# Fitting a minibinder to a bacterial COQ10 START domain

How can a small protein cover a greasy patch that is bordered by positive charge? This site, on a bacterial coenzyme Q-binding protein COQ10 START domain-containing protein, offers exposed leucines and a phenylalanine on a helix, with arginines scattered around them. A binder must shelter the nonpolar side chains without stranding charged or backbone groups away from water. Structures and shifts in binding are all computed here, and no experiment has checked them.

Target sequence: MRRLATCESLIAAPTSAVMAVIGDLERHWELLGPLVTVARLERDTNGHPVGAELVVRGPCGSRRRVRTRVESVDARSLVGLAVAGRSGAPTRVRVRWRVEPAPSPGTTRVQLEIAAVELRAFDRTLVLLGGRRLLQRIAAHAVAALAATVDADEGARNPRAVTPRARRWR

Starting binder, 72 residues: MTEEQARDVEEMILILILFGFRVDEGVEFPREETERMRELFRELVERNREGFDPEQLRAFEEFIREMERRIQ

Folding the sequences together gives this model.
């Protein structure tokens, strides 16, 4: 399995707060940002979200449908499989979110990794040419959006926690 | 890498995305547009051939053949 993109960040919040955002499958895919639209949530027979159909925007009005499904969730990780293409040999990408406590109290290290399971010829060619930069930008956006969402949720519970640091107020 | 080489690579990436997204979505390609994309992609490869390794060049040839199949 080939790594296509990775992004890490530190978030000033406990791991449970960070995973609460990541694991909120009603909103999870909204973290992917402006090039990706959530067309619909896919639900199991009990009505719980298990995946999403996404539309990825490209140049010149081009669009690509991507179906995602959660493969596993636990207290510190969420793994999903994204599939693009309608033919018998689709592109398959595994997306892994991982969180762990950082040394600083109340701080979480977050990692987002995107790896190829299978690549269609044009996707493989795109990767070889350097097309990983688009995936890296999506990963970086998702991690930044996670941090912002966590900060907003923590601010609603503890307004002092989101007050800008002293240098902005001095 | 020069600024011109970087622009050529970006254009190759755009052709790949545009073609690949349409293939995945089952959108038909006008024959003339596909022929133009193939010729442009080939020209960009040849103009920059020394900057690509053999694995890249093989992948580019495979992509060009994919475009050719769609022209027929």
């Amino acid at each position: 399995m080939r790594r296509l993109a990775t992004c890490e960040s530190l978030i000033a919040a406990p791991t449970s707060a960070v995973m609460a955002v990541i694991g909120d499958l009603e909103r999870h895919w909204e973290l992917l940002g402006p090039l990706v639209t959530v067309a619909r949530l896919e639900r199991d027979t009990n009505g719980h979200p298990v995946g999403a159909e996404l539309v990825v925007r490209g140049p010149c009005g081009s669009r690509r449908r991507v179906r995602t499904r959660v493969e596993s969730v636990d207290a510190r990780s969420l793994v999903g499989l994204a599939v693009a293409g309608r033919s018998g040999a689709p592109t398959r990408v595994r997306v892994r979110w991982r969180v762990e406590p950082a040394p600083s109290p109340g701080t979480t290290r977050v990692q987002l990794e995107i790896a190829a399971v299978e690549l269609r010829a044009f996707d493989r060619t795109l990767v070889l040419l350097g097309g990983r930069r688009l995936l890296q930008r999506i990963a970086a956006h998702a991690v930044a959006a996670l941090a912002a969402t966590v900060d907003a949720d923590e601010g609603a519970r503890n307004p002092r926690a989101v007050t800008p640091r002293a240098r902005r107020w001095r | 890498m020069t600024e011109e080489q970087a622009r050529d690579v970006e254009e190759m990436i755009l052709i790949l995305i545009l073609f690949g997204f349409r293939v995945d979505e089952g959108v038909e390609f006008p024959r003339e547009e596909t022929e133009r994309m193939r010729e442009l992609f080939r020209e960009l490869v040849e103009r920059n051939r020394e900057g690509f390794d053999p694995e890249q060049l093989r992948a580019f040839e495979e992509f060009i053949r994919e475009m050719e199949r769609r022209i027929q």

Binder helices 1 and 3 form most of the interface, meeting the target helix around Phe122 to Leu129 and the neighboring stretch from Pro59 to Arg65. Each mutant is built on and compared with the current lead, the best design so far.

## Helices 1 and 3 across the site

Ile13Leu/Leu18Met/Glu25Leu ranks far lower than the starting design. In that design, binder Ile13 rests against target Leu126 and Leu129, Leu18 only grazes the region around target Pro59, and Glu25 forms a salt bridge and a backbone hydrogen bond with target Arg65. Leucine cannot supply those polar bonds, but the mutant has no reliably modelled position on the target, and no single change can be blamed.

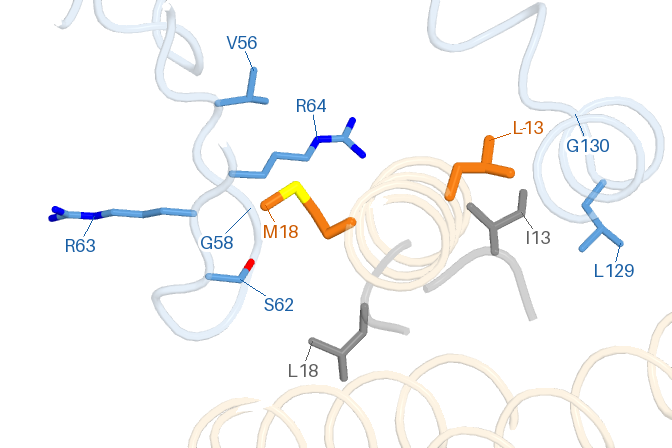
Ile13Leu and Leu18Met near target Ser62, Arg64 and Leu129, with old side chains in gray, new ones in orange and target residues in blue. Each close-up shows one of several predicted models, with close polar atoms joined by dashes; a bond that most other predictions lack is treated as absent in the text.

Thr34Leu/Phe60Met/Glu66Asp is predicted to be beneficial and becomes the current lead. Binder Phe60, on helix 3, touches target Thr125 and Leu129, whereas the more flexible methionine keeps only Thr125. Binder positions 34, on helix 2, and 66, on helix 3, have no persistent target contact before or after. The contacts do not explain the gain, which belongs to the changes as a group.

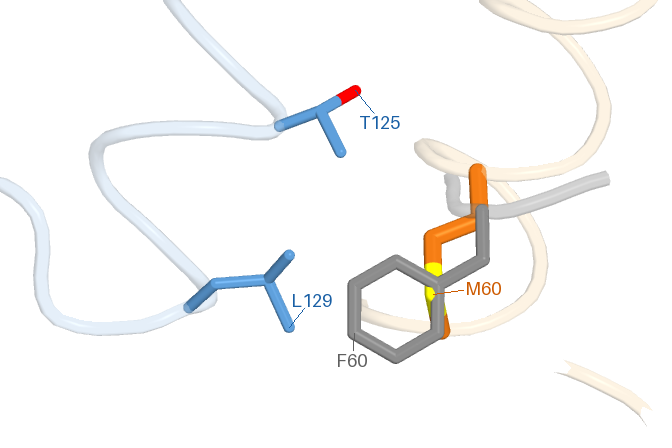
Phe60Met beside target Thr125 and Leu129.

Phe21Trp/Gln56Glu ranks lower and is set aside. Binder Phe21 lies along target Ser62, Arg63 and Arg64, and the larger tryptophan also reaches target Val56, Gly58 and Leu134. On helix 3, however, Glu56 loses the hydrogen bond that Gln56 makes to the backbone of target Leu128, and hardly meets that residue. Either change could be responsible, but extra contact evidently does not guarantee a better design.

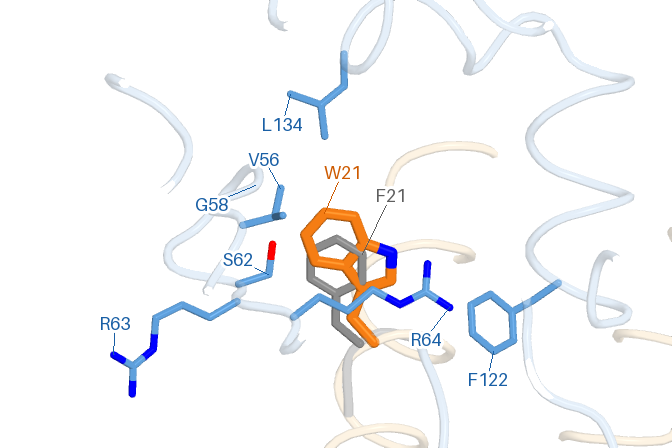
Phe21Trp with target Val56, Gly58, Ser62, Arg63, Arg64 and Leu134.

## The polar residues of helix 3

Gln56His/Glu62Lys is predicted to be severely damaging, and its placement on the target is uncertain. In the current lead, binder Gln56 bonds to the backbone of target Leu128, while Glu62 touches target Ala121 and pairs with target Arg124. Lysine would turn that attraction into repulsion, and histidine presents its polar atoms differently from glutamine. Both are plausible costs.

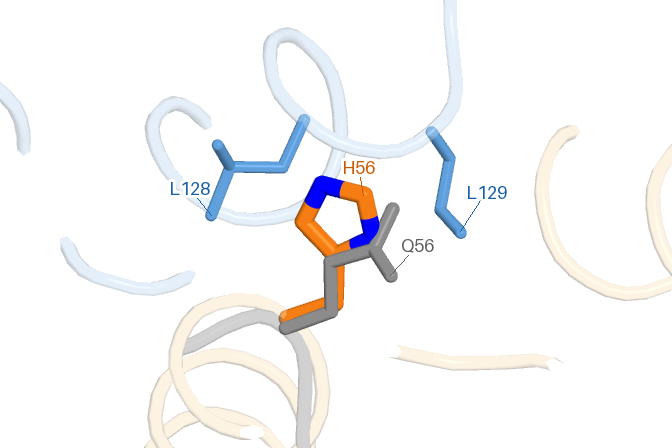
Gln56His next to target Leu128 and Leu129.

With Leu14Met/Glu62Asp, the predicted effect is neutral, so the current lead stays. On helix 1, methionine takes over leucine's contact with target Pro59. The shorter Asp62 of the binder no longer touches target Ala121 but preserves the salt bridge to target Arg124, suggesting that charge matters more here than length.

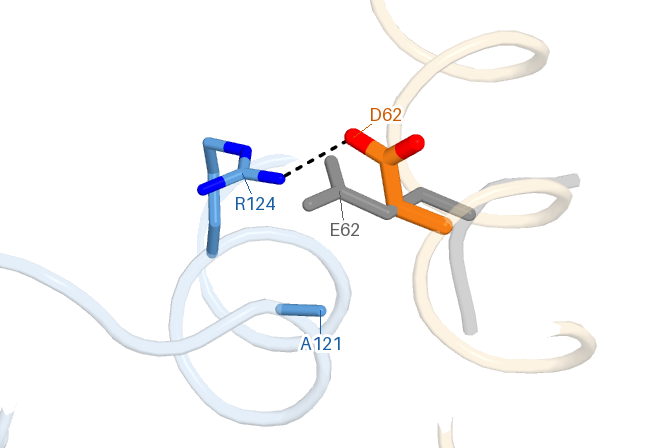
Glu62Asp with target Ala121 and Arg124.

Gln56Asp alone is predicted to diminish binding sharply. Aspartate still touches target Leu128, but the hydrogen bond to its backbone disappears. Glutamine's amide can donate a hydrogen to a backbone carbonyl, which a charged carboxylate cannot do. Losing this bond and setting a charge beside leucine probably explain the drop, and may also contribute to the earlier result with glutamate.

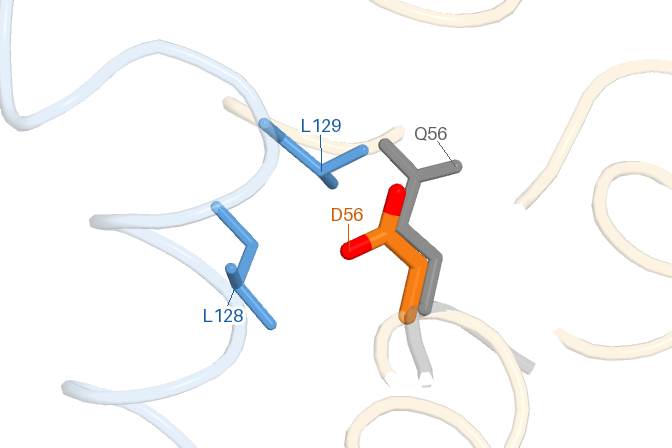
Gln56Asp beside target Leu128 and Leu129.

## The nonpolar middle of helix 1

Ile17Phe is predicted to be tolerated, ranking about level with the current lead, and is not kept. Binder Ile17 touches target Pro59 and Leu126, and the ring extends this to target Gly58, Arg64 and Leu134. Meanwhile binder Val23 gains contact with target Phe122, and binder Glu25 loses its bond to the backbone of target Arg65. There appears to be room for a ring, with no net benefit.

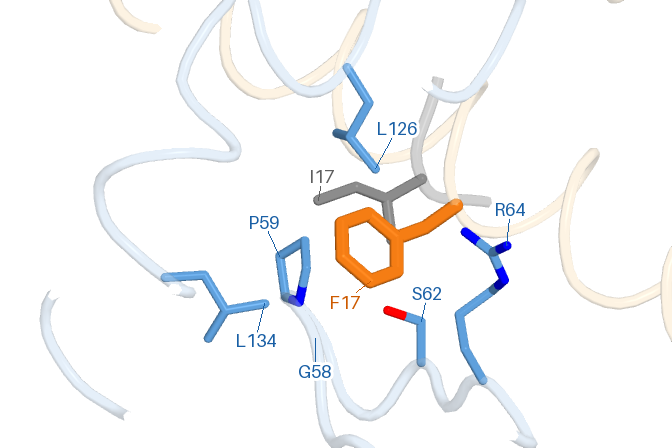
Ile17Phe among target Gly58, Pro59, Arg64, Leu126 and Leu134.

Leu16Met ranks lower. Binder Leu16 nestles against target Phe122, Thr125 and Leu126, while methionine misses Phe122. The salt bridge from binder Glu55 to target Arg2 also goes, though some contacts form elsewhere. Leucine's branched end may fill this spot better than an unbranched chain of similar greasiness.

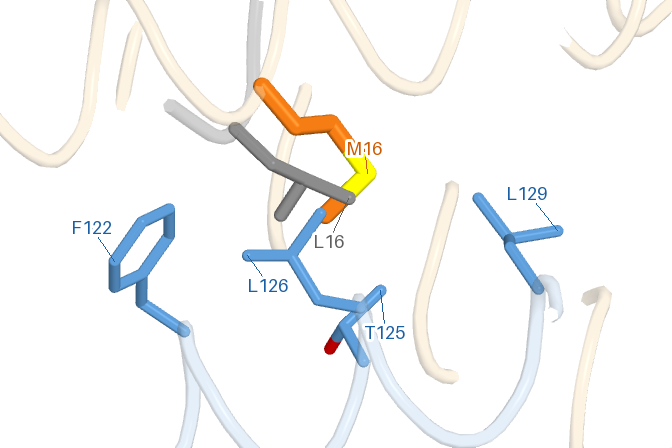
Leu16Met with target Phe122, Thr125, Leu126 and Leu129.

## The acidic end of helix 1 and the target helix

For Glu25Ala/Glu55Gln/Met60His, the prediction is strongly deleterious. Binder Glu25 hydrogen-bonds to the backbone of target Arg65 and, through its own backbone, to target Arg86, while alanine holds no lasting contact. Gln55 still touches target Leu128 but lacks the charge to pair with target Arg2. The more polar His60 shifts from target Thr125 to Leu129. The penalty could come from any of these changes.

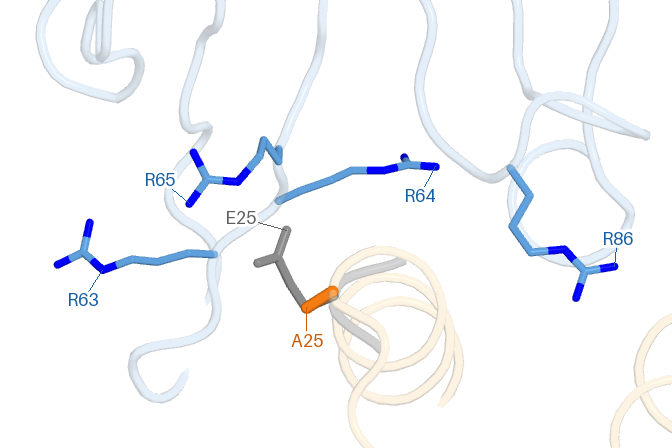
Glu25Ala near target Arg63, Arg64, Arg65 and Arg86.

Glu25Phe/Phe63Tyr also ranks far lower, with no dependable model of the complex. The first change replaces a hydrogen-bonding acid with a nonpolar ring among the target's arginines. The second adds a hydroxyl to the helix 3 ring that meets target Phe122. Either might suit its surroundings poorly.

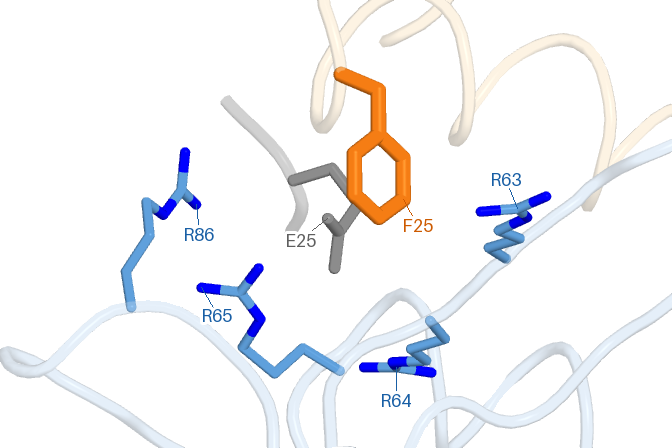
Glu25Phe near target Arg63, Arg64, Arg65 and Arg86.

Asp24Tyr is predicted to be highly damaging. Binder Asp24 forms salt bridges with target Arg64 and Arg120. Tyrosine instead leans against target Arg64 and Phe122 and hydrogen-bonds to target Asp123, while binder Ile13 and Ile17 lose touch with target Leu126. Since this is a lone change, it suggests that a bulky neutral ring cannot replace a compact acid between these arginines.

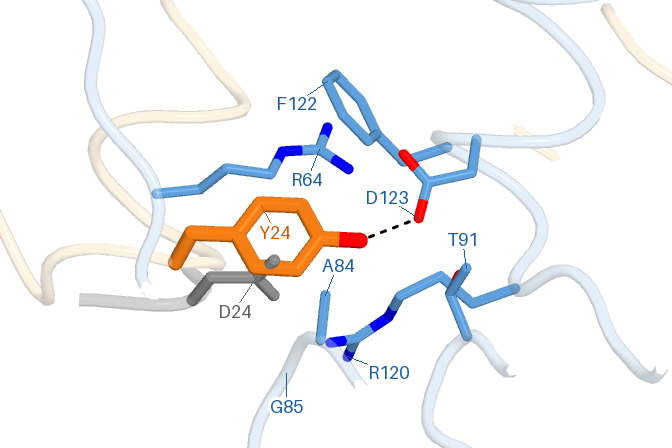
Asp24Tyr with target Arg64, Arg120, Phe122 and Asp123.

Ile13Tyr/Glu25Asp/Glu55Gln ranks well below the current lead. Binder Tyr13 keeps target Leu126, gives up Leu129 and hydrogen-bonds to the backbone of target Gly131 and Leu134. Asp25 retains the link to target Arg86 but not Arg65, and Gln55 again loses the salt bridge to target Arg2. The new hydrogen bonds apparently fail to offset the combined costs.

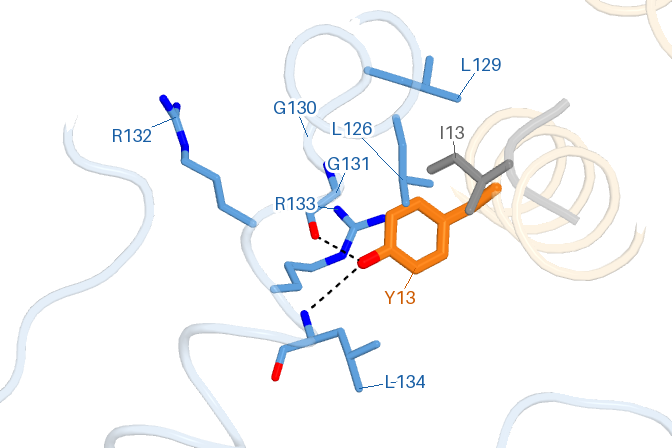
Ile13Tyr with target Leu126, Leu129, Gly131 and Leu134.

## The loop before helix 3 and the face of helix 1

Phe52Asn is predicted to diminish binding. From this loop, binder Phe52 covers target Leu129, whereas the small, polar asparagine makes no stable contact. Binder Met12 also leaves Leu129, although Met60 gains it. The ring probably helps hold together a nonpolar cluster around this leucine.

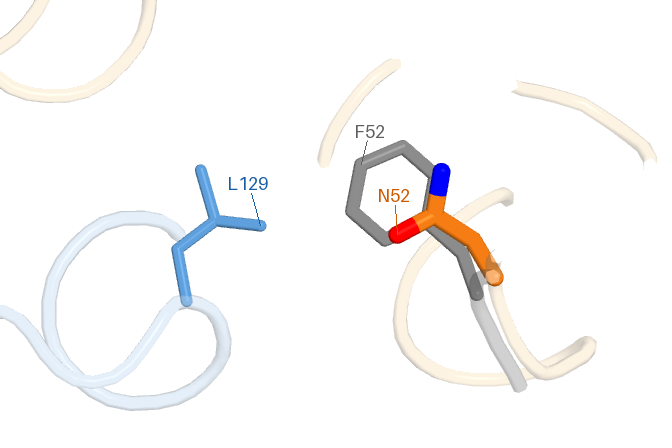
Phe52Asn beside target Leu129.

Phe21Arg ranks higher and is carried forward as the current lead. The binder's ring had lain along target Ser62, Arg63 and Arg64, yet arginine makes no consistent contact at all. Elsewhere, binder Val23, Ala59 and Met60 gain contact with target Phe122, Arg124 and Leu129, respectively. Binder Ile13 and Ile17 lose target Leu126, and Glu25 loses its bond to target Arg65. Removing the ring may let the binder settle differently, but the contacts give no clear explanation.

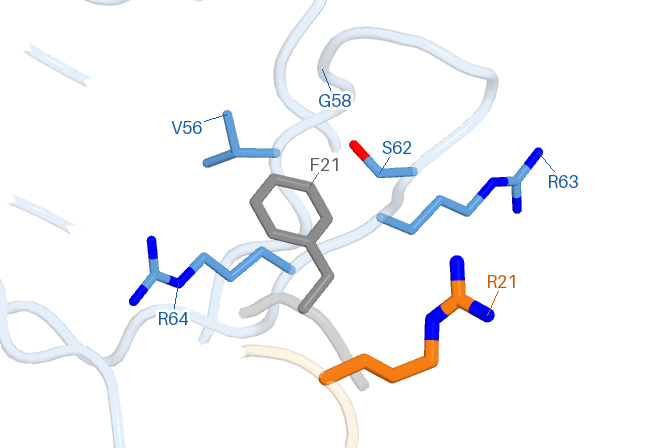
Phe21Arg near target Ser62, Arg63 and Arg64.

Leu14Arg/Pro30Ser is predicted to boost binding and becomes the current lead. Binder Leu14 now touches target Cys60, and arginine does the same, perhaps using its nonpolar stem while its charge faces water. Neither proline nor serine at binder loop position 30 steadily meets the target, though binder Glu25 regains its backbone bond to target Arg86. The two changes cannot be credited separately.

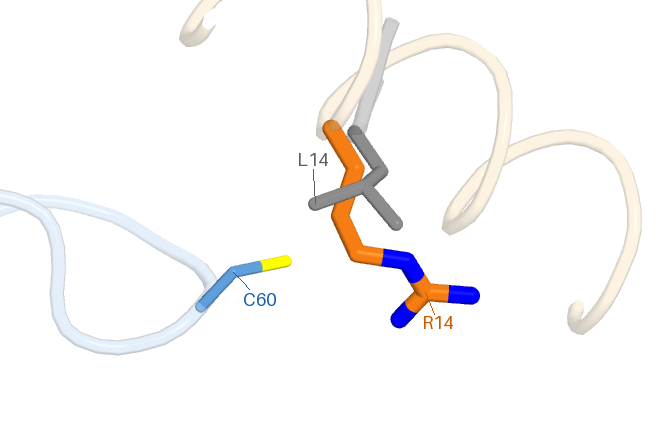
Leu14Arg next to target Cys60.

Leu16Thr/Asp24Ala/Phe52Ala ranks far lower, and no trustworthy binding arrangement emerges. The changes shrink the side chain that meets target Phe122, Thr125 and Leu126, remove the charge paired with target Arg64 and Arg120, and take a ring away from target Leu129. The result agrees with the earlier single changes at all three positions.

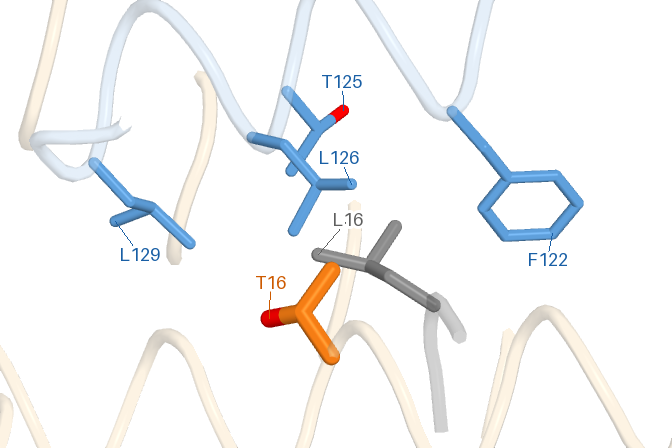
Leu16Thr with target Phe122, Thr125, Leu126 and Leu129.

## The whole interface

The best design carries Leu14Arg/Phe21Arg/Pro30Ser/Thr34Leu/Phe60Met/Glu66Asp. It ranks far higher than the start, and its interface is predicted with confidence.

Its sequence: MTEEQARDVEEMIRILILFGRRVDEGVEFSREELERMRELFRELVERNREGFDPEQLRAMEEFIRDMERRIQ

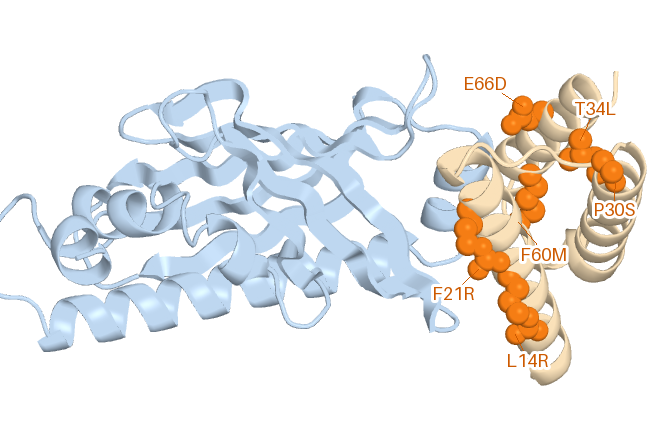
The final complex, with the target in pale blue, the binder in pale orange and side chains that differ from the start as orange spheres.

The predictions favor nonpolar cover for the target helix: binder Leu16 against target Phe122, Thr125 and Leu126, and binder Phe52 over target Leu129. Binder Met12, Ile13 and Met60 also meet Leu129, and Phe19, Val23 and Phe63 meet Phe122, though none of these is tested alone.

Around that patch, they favor a compact acid at binder position 24 for target Arg64 and Arg120, and glutamine at 56 for the backbone of target Leu128. Acids at binder positions 25, 55 and 62 look worth keeping, on weaker evidence from combined changes. Position 17 accepts isoleucine or phenylalanine, and 14 and 21 accept arginine.

The changes to avoid, according to these predictions, are removing the charge at 24, placing an acid at 56, replacing the leucine at 16 even with methionine, and putting a small polar residue at 52. Enlarging a side chain simply to touch more of the target brings no predicted gain in these mutants.